User: What surface does this minibinder cover on its target, a bacterial DUF1254 domain-containing protein?

Target: MAASASPASAQLASFASRGEPDLATVRAATDRFRDVNVALAEGYVREPMNLCDTAEMMGRPAELGVMGIHYFRPDLLGITGPPNPRVNGTGTHTDFTRPSILIYEPQADGSLQLVAVENLVFIAAWEAAGNTAPPTFMGKSYDLMADDPATAVDEAHMFEPHYDLHVWLYRENPNGLFAQFNPNATCAHHTQPAAHSH

Starting binder: MKEEELMKIYYERAKPMLKELLEKHGKPELIKEVDWDDPEALLAFAEELAESEEIKHKAFFSEIYRVIKHYVEKYLR

Computed backbone of the complex, before any changes:
């Protein structure tokens, strides 16, 4: 990284001075989650479908790579039960020092390697809180995620429409720090129980 | 929220999602052939759909099947 101050460097420093964490602060606050057992002890739970999400599964070009295995903090997402037909939540949490989601890559030996952190807010809750635009982090707007009614693909992973942002702090991503998918990660070692995985 | 509560939420939402998926695949008549309030019947139905050679988008049906299977086997048996 060049040492000289650039407009982008000045903007990053400005976000940090307004209480938004910089990447070093996020890294320091999340490094312990390299051990998934620490995450489990702190209330993260594995996403119940046990998916290792790939671009191809979401109807995107396979060369974009994968998103990985999600571990959620349901309290930070504010997950709700019925009556909605899809999973919804009330949380408006956007603090990346306490990410609501951790992203892991399955390894050949059966272990999990932390590759990214993520925050996610449901659009209905975000708008009910008075917001008219997606949340941002370091100038990057969260991505809109919603199922396309013209497809049979579950683009939103059973969730109601939401905004989310991935930050690839733990695996270099040629698509960019905030991209949804990383070709340098793989789901190849992910195992699903028996009968219906082909 | 504890893991069981989250899994119950996914299980209860898997039912309307599966109905929606059946409609999208042009098979709404199958919705009437399962007792949606009987977890074992629902699991057997979801398994049949995930294994069906008539189903072209097996990944999503397999996702729904795994949610139902996981919850039924861990919490309802």
């Amino acid at each position: 990284m060049a040492a000289s101050a650039s407009p982008a460097s000045a903007q990053l420093a400005s976000f940090a001075s307004r209480g938004e964490p910089d990447l070093a602060t996020v890294r320091a606050a999340t490094d312990r989650f390299r051990d998934v057992n620490v995450a489990l002890a702190e209330g993260y739970v594995r996403e119940p479908m046990n998916l290792c999400d790939t671009a191809e599964m979401m109807g995107r070009p396979a060369e974009l790579g994968v998103m990985g295995i999600h571990y959620f903090r349901p309290d930070l997402l504010g997950i709700t039960g019925p009556p909605n037909p899809r999973v919804n939540g009330t949380g408006t949490h956007t603090d990346f020092t306490r990410p609501s989601i951790l992203i892991y890559e399955p390894q050949a030996d059966g272990s999990l390697q932390l590759v990214a952190v993520e925050n996610l807010v449901f659009i209905a809750a975000w708008e009910a809180a008075g917001n008219t635009a997606p949340p941002t982090f370091m100038g990057k707007s969260y991505d809109l995620m919603a199922d396309d009614p013209a497809t049979a693909v579950d683009e939103a992973h059973m969730f109601e429409p939401h905004y989310d942002l991935h930050v690839w702090l733990y695996r270099e991503n040629p698509n960019g720090l905030f991209a949804q998918f990383n070709p340098n990660a793989t789901c190849a070692h992910h195992t699903q129980p028996a009968a219906h995985s082909h | 929220m504890k893991e069981e509560e989250l899994m119950k939420i996914y299980y209860e939402r898997a039912k309307p999602m599966l109905k929606e998926l059946l409609e999208k695949h042009g098979k709404p008549e199958l919705i009437k052939e399962v007792d949606w309030d009987d977890p074992e019947a629902l699991l057997a139905f979801a398994e049949e759909l995930a294994e069906s050679e008539e189903i072209k988008h097996k990944a999503f049906f397999s996702e729904i099947y795994r949610v139902i299977k996981h919850y039924v086997e861990k919490y309802l048996r």

Advisor: It covers a surface made mostly of loops. The binder's first helix lies across target Pro48, Met49, Met158 and the loop from Ile79 to Val87, while its fourth helix also meets both methionines. These structures, and every outcome that follows, come from computer predictions rather than measurements. Edits always refer to the binder, and each variant is compared with the reference, the best design so far.

User: What does Tyr10Lys + Pro16Leu do?

Advisor: It ranks lower than the start. In the first helix, binder Tyr10 rests against target Pro48, Met49, Val87 and Met158, and binder Pro16 against target Pro85. The variant cannot be placed reliably. A charged lysine may suit that nonpolar patch poorly, but either edit could be responsible.

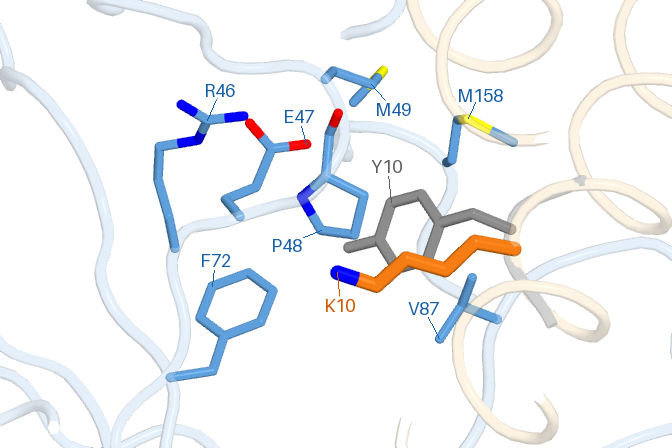
Tyr10Lys overlaid on the reference pose near target Pro48, Met49 and Met158, with the old side chain gray, the new one orange and target residues blue. Only one of the repeated predictions is pictured each time, with dashes for its possible hydrogen bonds; some don't hold up in repeat predictions, and the text doesn't count them.

User: And Leu6Phe + Phe60Arg?

Advisor: The ranking is about the same, so the start remains the reference. Binder Leu6 touches target Val45 and Pro48, and Phe60, in a binder loop, touches target Val153 and Asp154. Where their replacements sit is uncertain, so contacts cannot explain the tie.

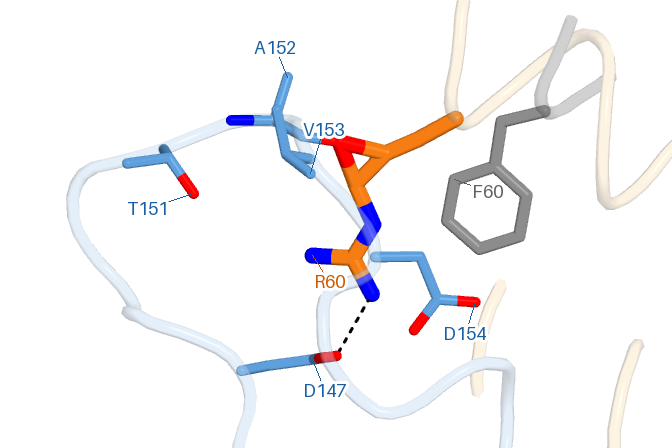
Phe60Arg with target Ala152, Val153 and Asp154.

User: How does Ser62Met + Lys74Asn fare?

Advisor: It ranks far higher and becomes the reference. Neither fourth-helix position holds a steady target contact, before or after. Elsewhere, binder Glu3, Leu6 and Met7 gain contacts with target Pro48, Phe72 and Met49, respectively, while binder Phe60 leaves target Val153 and binder Glu63 leaves target Met49 and Leu51. The pair may act indirectly, changing how the helices settle, though neither edit can be credited alone.

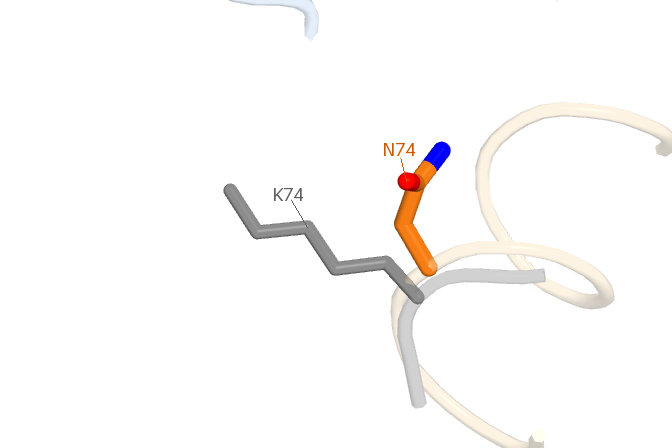
Lys74Asn, with the earlier binder overlaid on the new pose and no target residue near enough to draw.

User: What about Met7Leu + Phe60Gly?

Advisor: This pair ranks better and is carried forward too. Binder Met7 lay against target Pro48 and Met49, whereas leucine keeps only the proline. Binder Phe60 by now only grazed target Arg86, and glycine just brushes target Ala152 and Asp154. Shedding a little-used ring might relax the loop, or leucine might fit more neatly.

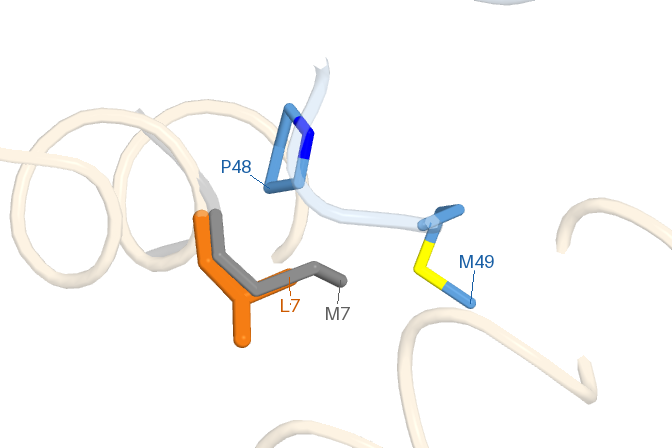
Met7Leu beside target Pro48 and Met49.

User: What happens with Tyr10Met?

Advisor: It is predicted to weaken binding greatly. In the reference, binder Tyr10 nestles against target Pro48, Met158 and Phe159; with methionine, no dependable pose emerges. Since methionine is also hydrophobic, the site seems to need something more specific, perhaps a broad, rigid ring.

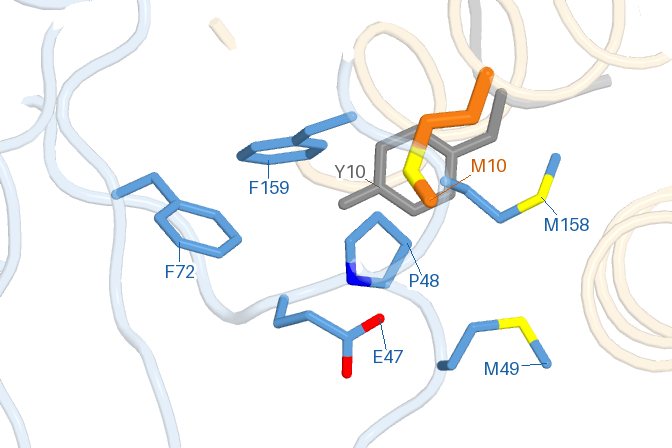
Tyr10Met with target Pro48, Met158 and Phe159.

User: And Tyr10Asp + Ala14Thr?

Advisor: That variant ranks far lower, and its placement is unresolved. Aspartate replaces the ring with a short, charged group that is costly to bury. Binder Ala14 only skimmed target Met158, so losing tyrosine is the likelier cause, although threonine is also less suited to a helix.

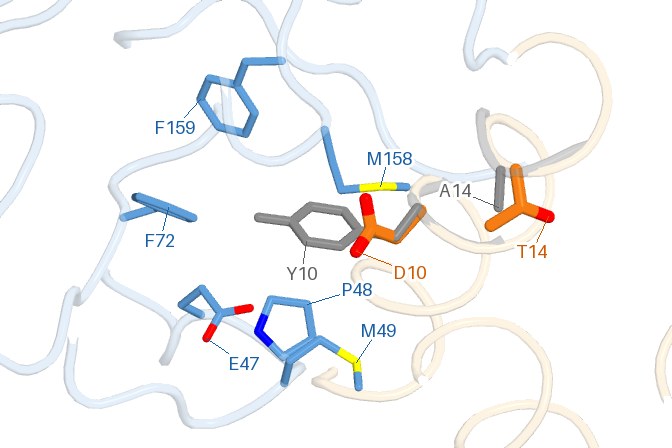
Tyr10Asp + Ala14Thr overlaid on the reference pose near target Pro48, Met158 and Phe159.

User: How does Val67Ala compare?

Advisor: It ranks far worse. From the fourth helix, binder Val67 presses against target Met49 and Met158. The variant has no trustworthy pose, but alanine is probably too small to span those two nonpolar side chains.

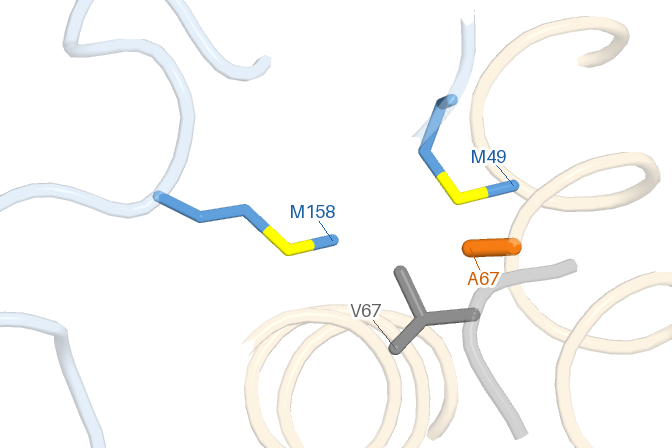
Val67Ala with target Met49 and Met158.

User: What comes of Glu3Trp + Tyr10Val?

Advisor: Predicted binding is much weaker, with no clear docking position. Binder Glu3 formed a salt bridge with target Arg46 and touched target Pro48. Tryptophan cannot supply that charge, and valine lacks tyrosine's reach, so both edits may contribute.

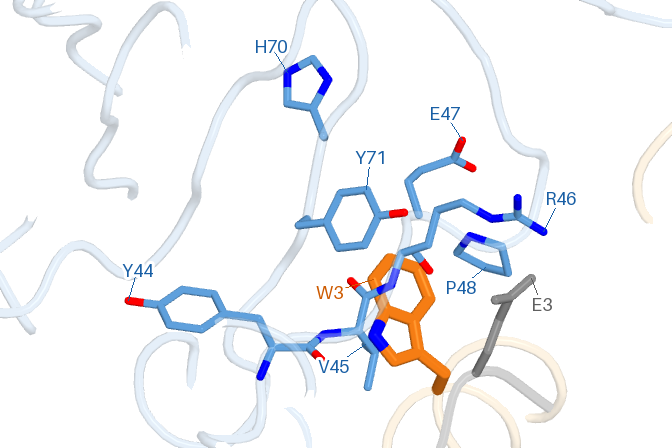
Glu3Trp overlaid on the reference pose near target Val45, Arg46 and Pro48.

User: What about Arg66Gly?

Advisor: It ranks far below the reference. Binder Arg66 leaned on target Ala195, and the variant's contacts cannot be assigned. That modest contact hardly explains so large a drop; flexible glycine may instead unsettle the fourth helix right beside binder Val67.

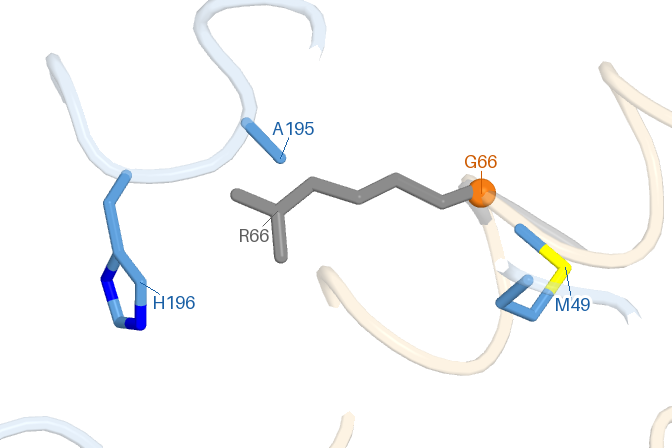
Arg66Gly overlaid on the reference pose near target Met49, Ala195 and His196.

User: And Arg13Ser?

Advisor: This edit is predicted to strengthen binding and joins the reference. Binder Arg13 hydrogen-bonded to the target's backbone in the starting design, but by this stage it only grazed target Pro85. Serine sits against target Arg86, while binder Glu12 gains target Pro82 and binder Glu63 gains target His157. A small, neutral residue may let the helix approach the loop without bringing two arginines together.

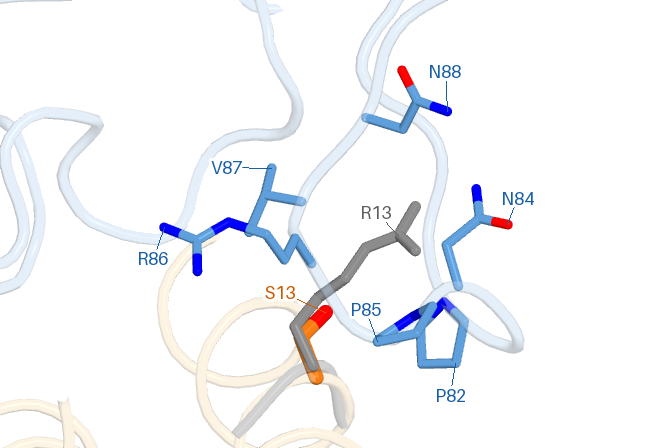
Arg13Ser beside target Pro82, Pro85 and Arg86.

User: How does Tyr10Ile + Glu73Leu do?

Advisor: It ranks far lower. Binder Tyr10 now reaches target Pro48, Met49, Val87, Met158 and Phe159, of which isoleucine retains only Pro48 and Val87. Binder position 73 loses a backbone hydrogen bond to target His198, and binder Glu63 leaves target His157. The reduced packing fits a need for the ring, though the edits are not separated.

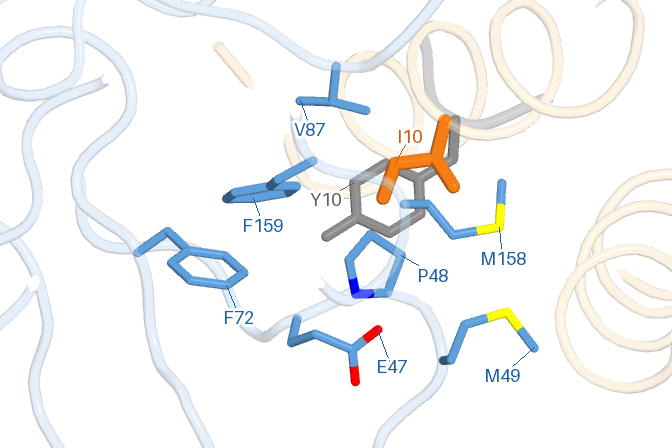
Tyr10Ile among target Pro48, Met49, Val87, Met158 and Phe159.

User: What is the effect of His70Met + Tyr75Gln?

Advisor: The pair ranks worse. In the fourth helix, binder His70 touches target Met49 and hydrogen-bonds to the backbone of target Pro48. Methionine keeps the packing but loses the bond, a plausible cost. Binder Glu3 also slips off target Pro48, and binder Glu63 off target His157. Binder position 75 has no lasting target contact either way, but could affect the fold.

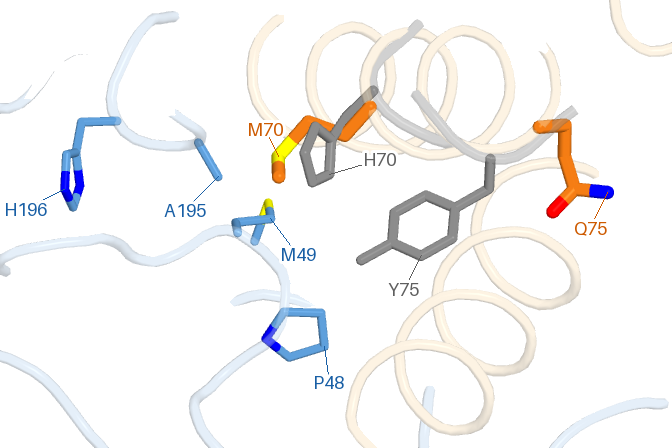
His70Met + Tyr75Gln with target Pro48, Met49, Ala195 and His196.

User: And Glu4Leu?

Advisor: The ranking is essentially unchanged, and the edit is not kept. Neither side chain at this first-helix position steadily engages the target. Binder Glu63 again loses target His157, which suggests that this contact matters little.

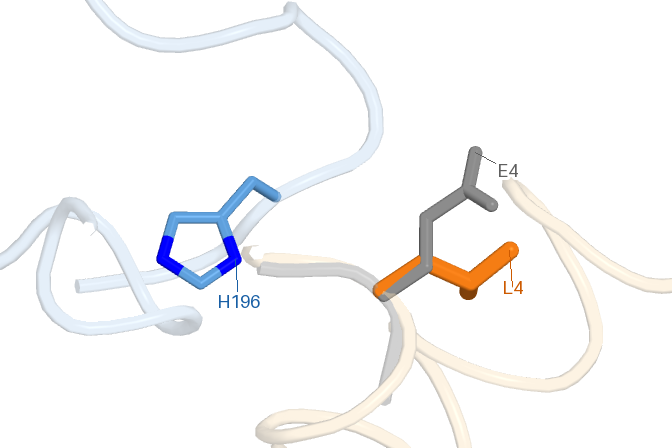
Glu4Leu with target His196.

User: Where does Leu7Pro + His70Trp land?

Advisor: It ranks far worse and yields no reliable complex. Binder Leu7 and His70 both engage target Pro48 in the reference. Proline may disrupt the first helix, while bulky tryptophan may crowd the site of histidine's hydrogen bond.

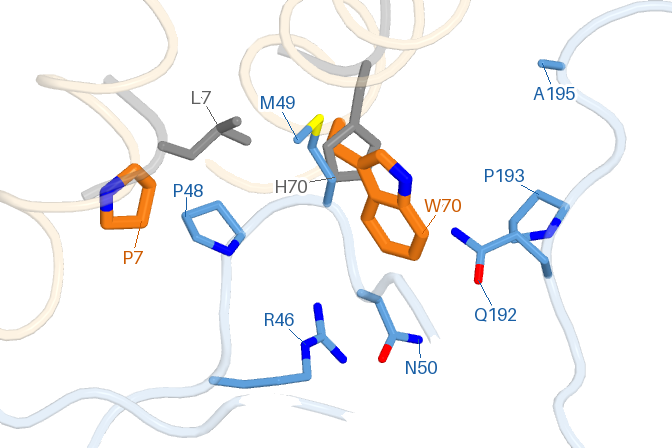
Leu7Pro + His70Trp near target Arg46, Pro48 and Met49.

User: What about Leu7Pro + Arg66Ile?

Advisor: Binding is again predicted to weaken sharply, and the pose is uncertain. Binder Arg66 now only brushes target Met49, whereas binder Leu7 rests on target Pro48. Suspicion falls on the proline edit shared with the previous variant, but neither variant tests it alone.

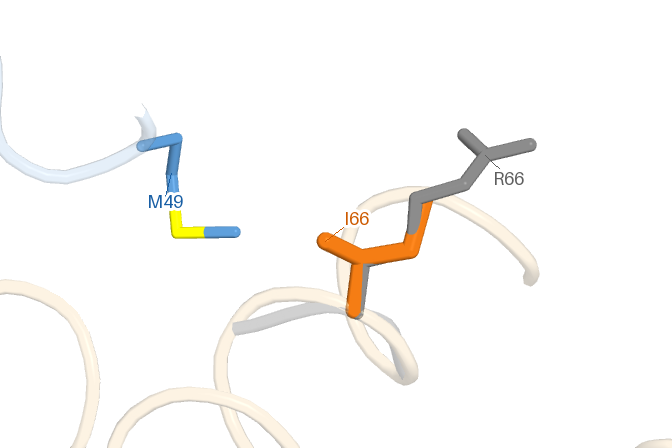
Arg66Ile overlaid on the reference pose beside target Met49.

User: How does Glu3Asp compare?

Advisor: It ranks far lower. Binder Glu3 lies against target Arg46 and Pro48, pairing its charge with the arginine. Aspartate merely grazes target Val45, and binder Tyr10 loses target Met49. The charge is the same, but a side chain one carbon shorter apparently cannot hold the salt bridge.

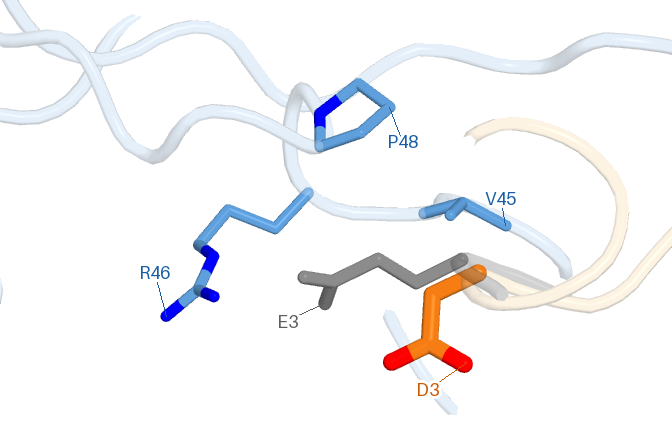
Glu3Asp with target Val45, Arg46 and Pro48.

User: And Glu12Arg + Arg77Ala?

Advisor: This variant ranks lower. Binder position 12 touches target Pro82 with either charge, and alanine at the binder's end gives up a faint contact with target His198. Binder Tyr10 also loses target Met49, but the contacts do not reveal which edit matters.

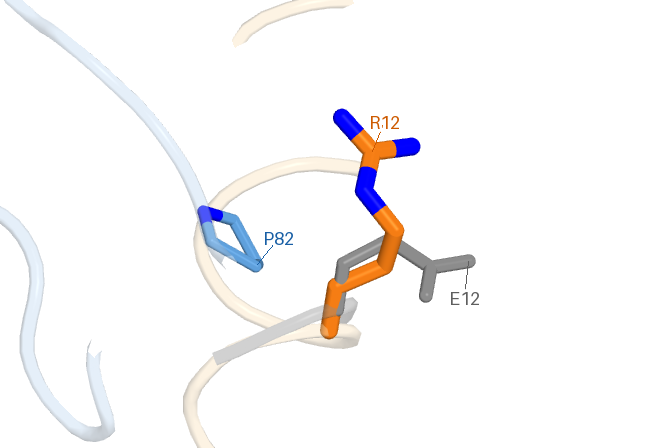
Glu12Arg beside target Pro82.

User: What does Leu6Tyr + Tyr75Phe do?

Advisor: It ranks much worse. Binder Leu6 meets target Pro48 and Phe72; tyrosine adds target Val45, Pro74 and Ile79, and binder Glu63 gains target Met49. However, binder Glu3 loses target Pro48 and Arg46, salt bridge included. The larger ring may displace a more valuable interaction, though binder position 75, still without steady target contact, could contribute.

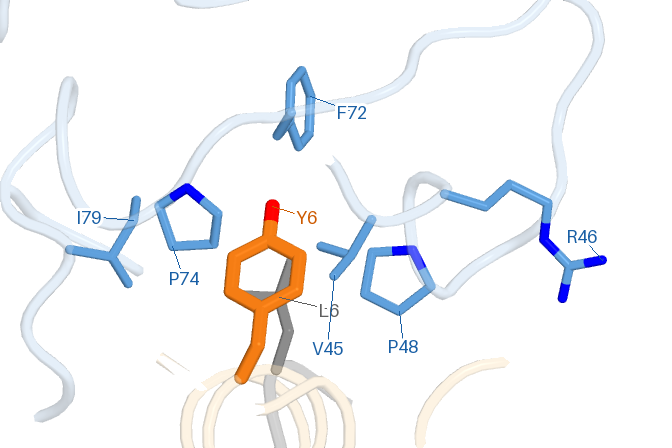
Leu6Tyr among target Val45, Arg46, Pro48, Phe72, Pro74 and Ile79.

User: Which design is best overall, and what does this target want from a binder?

Advisor: The best carries Met7Leu + Arg13Ser + Phe60Gly + Ser62Met + Lys74Asn. It ranks far above the start, and its interface is predicted with confidence.

Final binder: MKEEELLKIYYESAKPMLKELLEKHGKPELIKEVDWDDPEALLAFAEELAESEEIKHKAGFMEIYRVIKHYVENYLR

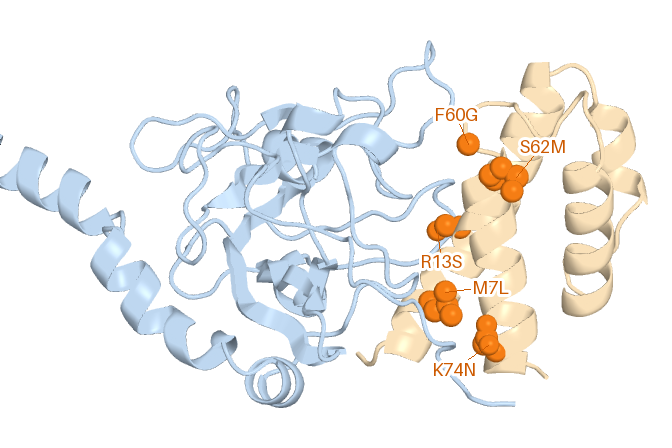
The whole final complex, with the target pale blue, the binder pale orange and side chains that differ from the start as orange spheres.

The predictions favor nonpolar packing around target Pro48, Met49 and Met158. On the binder, that means tyrosine's ring at position 10, valine's bulk at 67 and leucines at 6 and 7. Polar contacts flank this core: binder Glu3 has the length to pair with target Arg46, and binder His70 hydrogen-bonds to the target's backbone. Small, neutral serine is preferred to arginine at binder position 13, beside target Arg86. Binder Met62 with Asn74, and Leu7 with Gly60, are supported only as pairs.

The predictions argue against replacing binder Tyr10, shortening Glu3 or Val67, and putting glycine at 66 or, probably, proline at 7. Extra bulk at binder position 6 also looks unfavorable when it comes with loss of the salt bridge to target Arg46.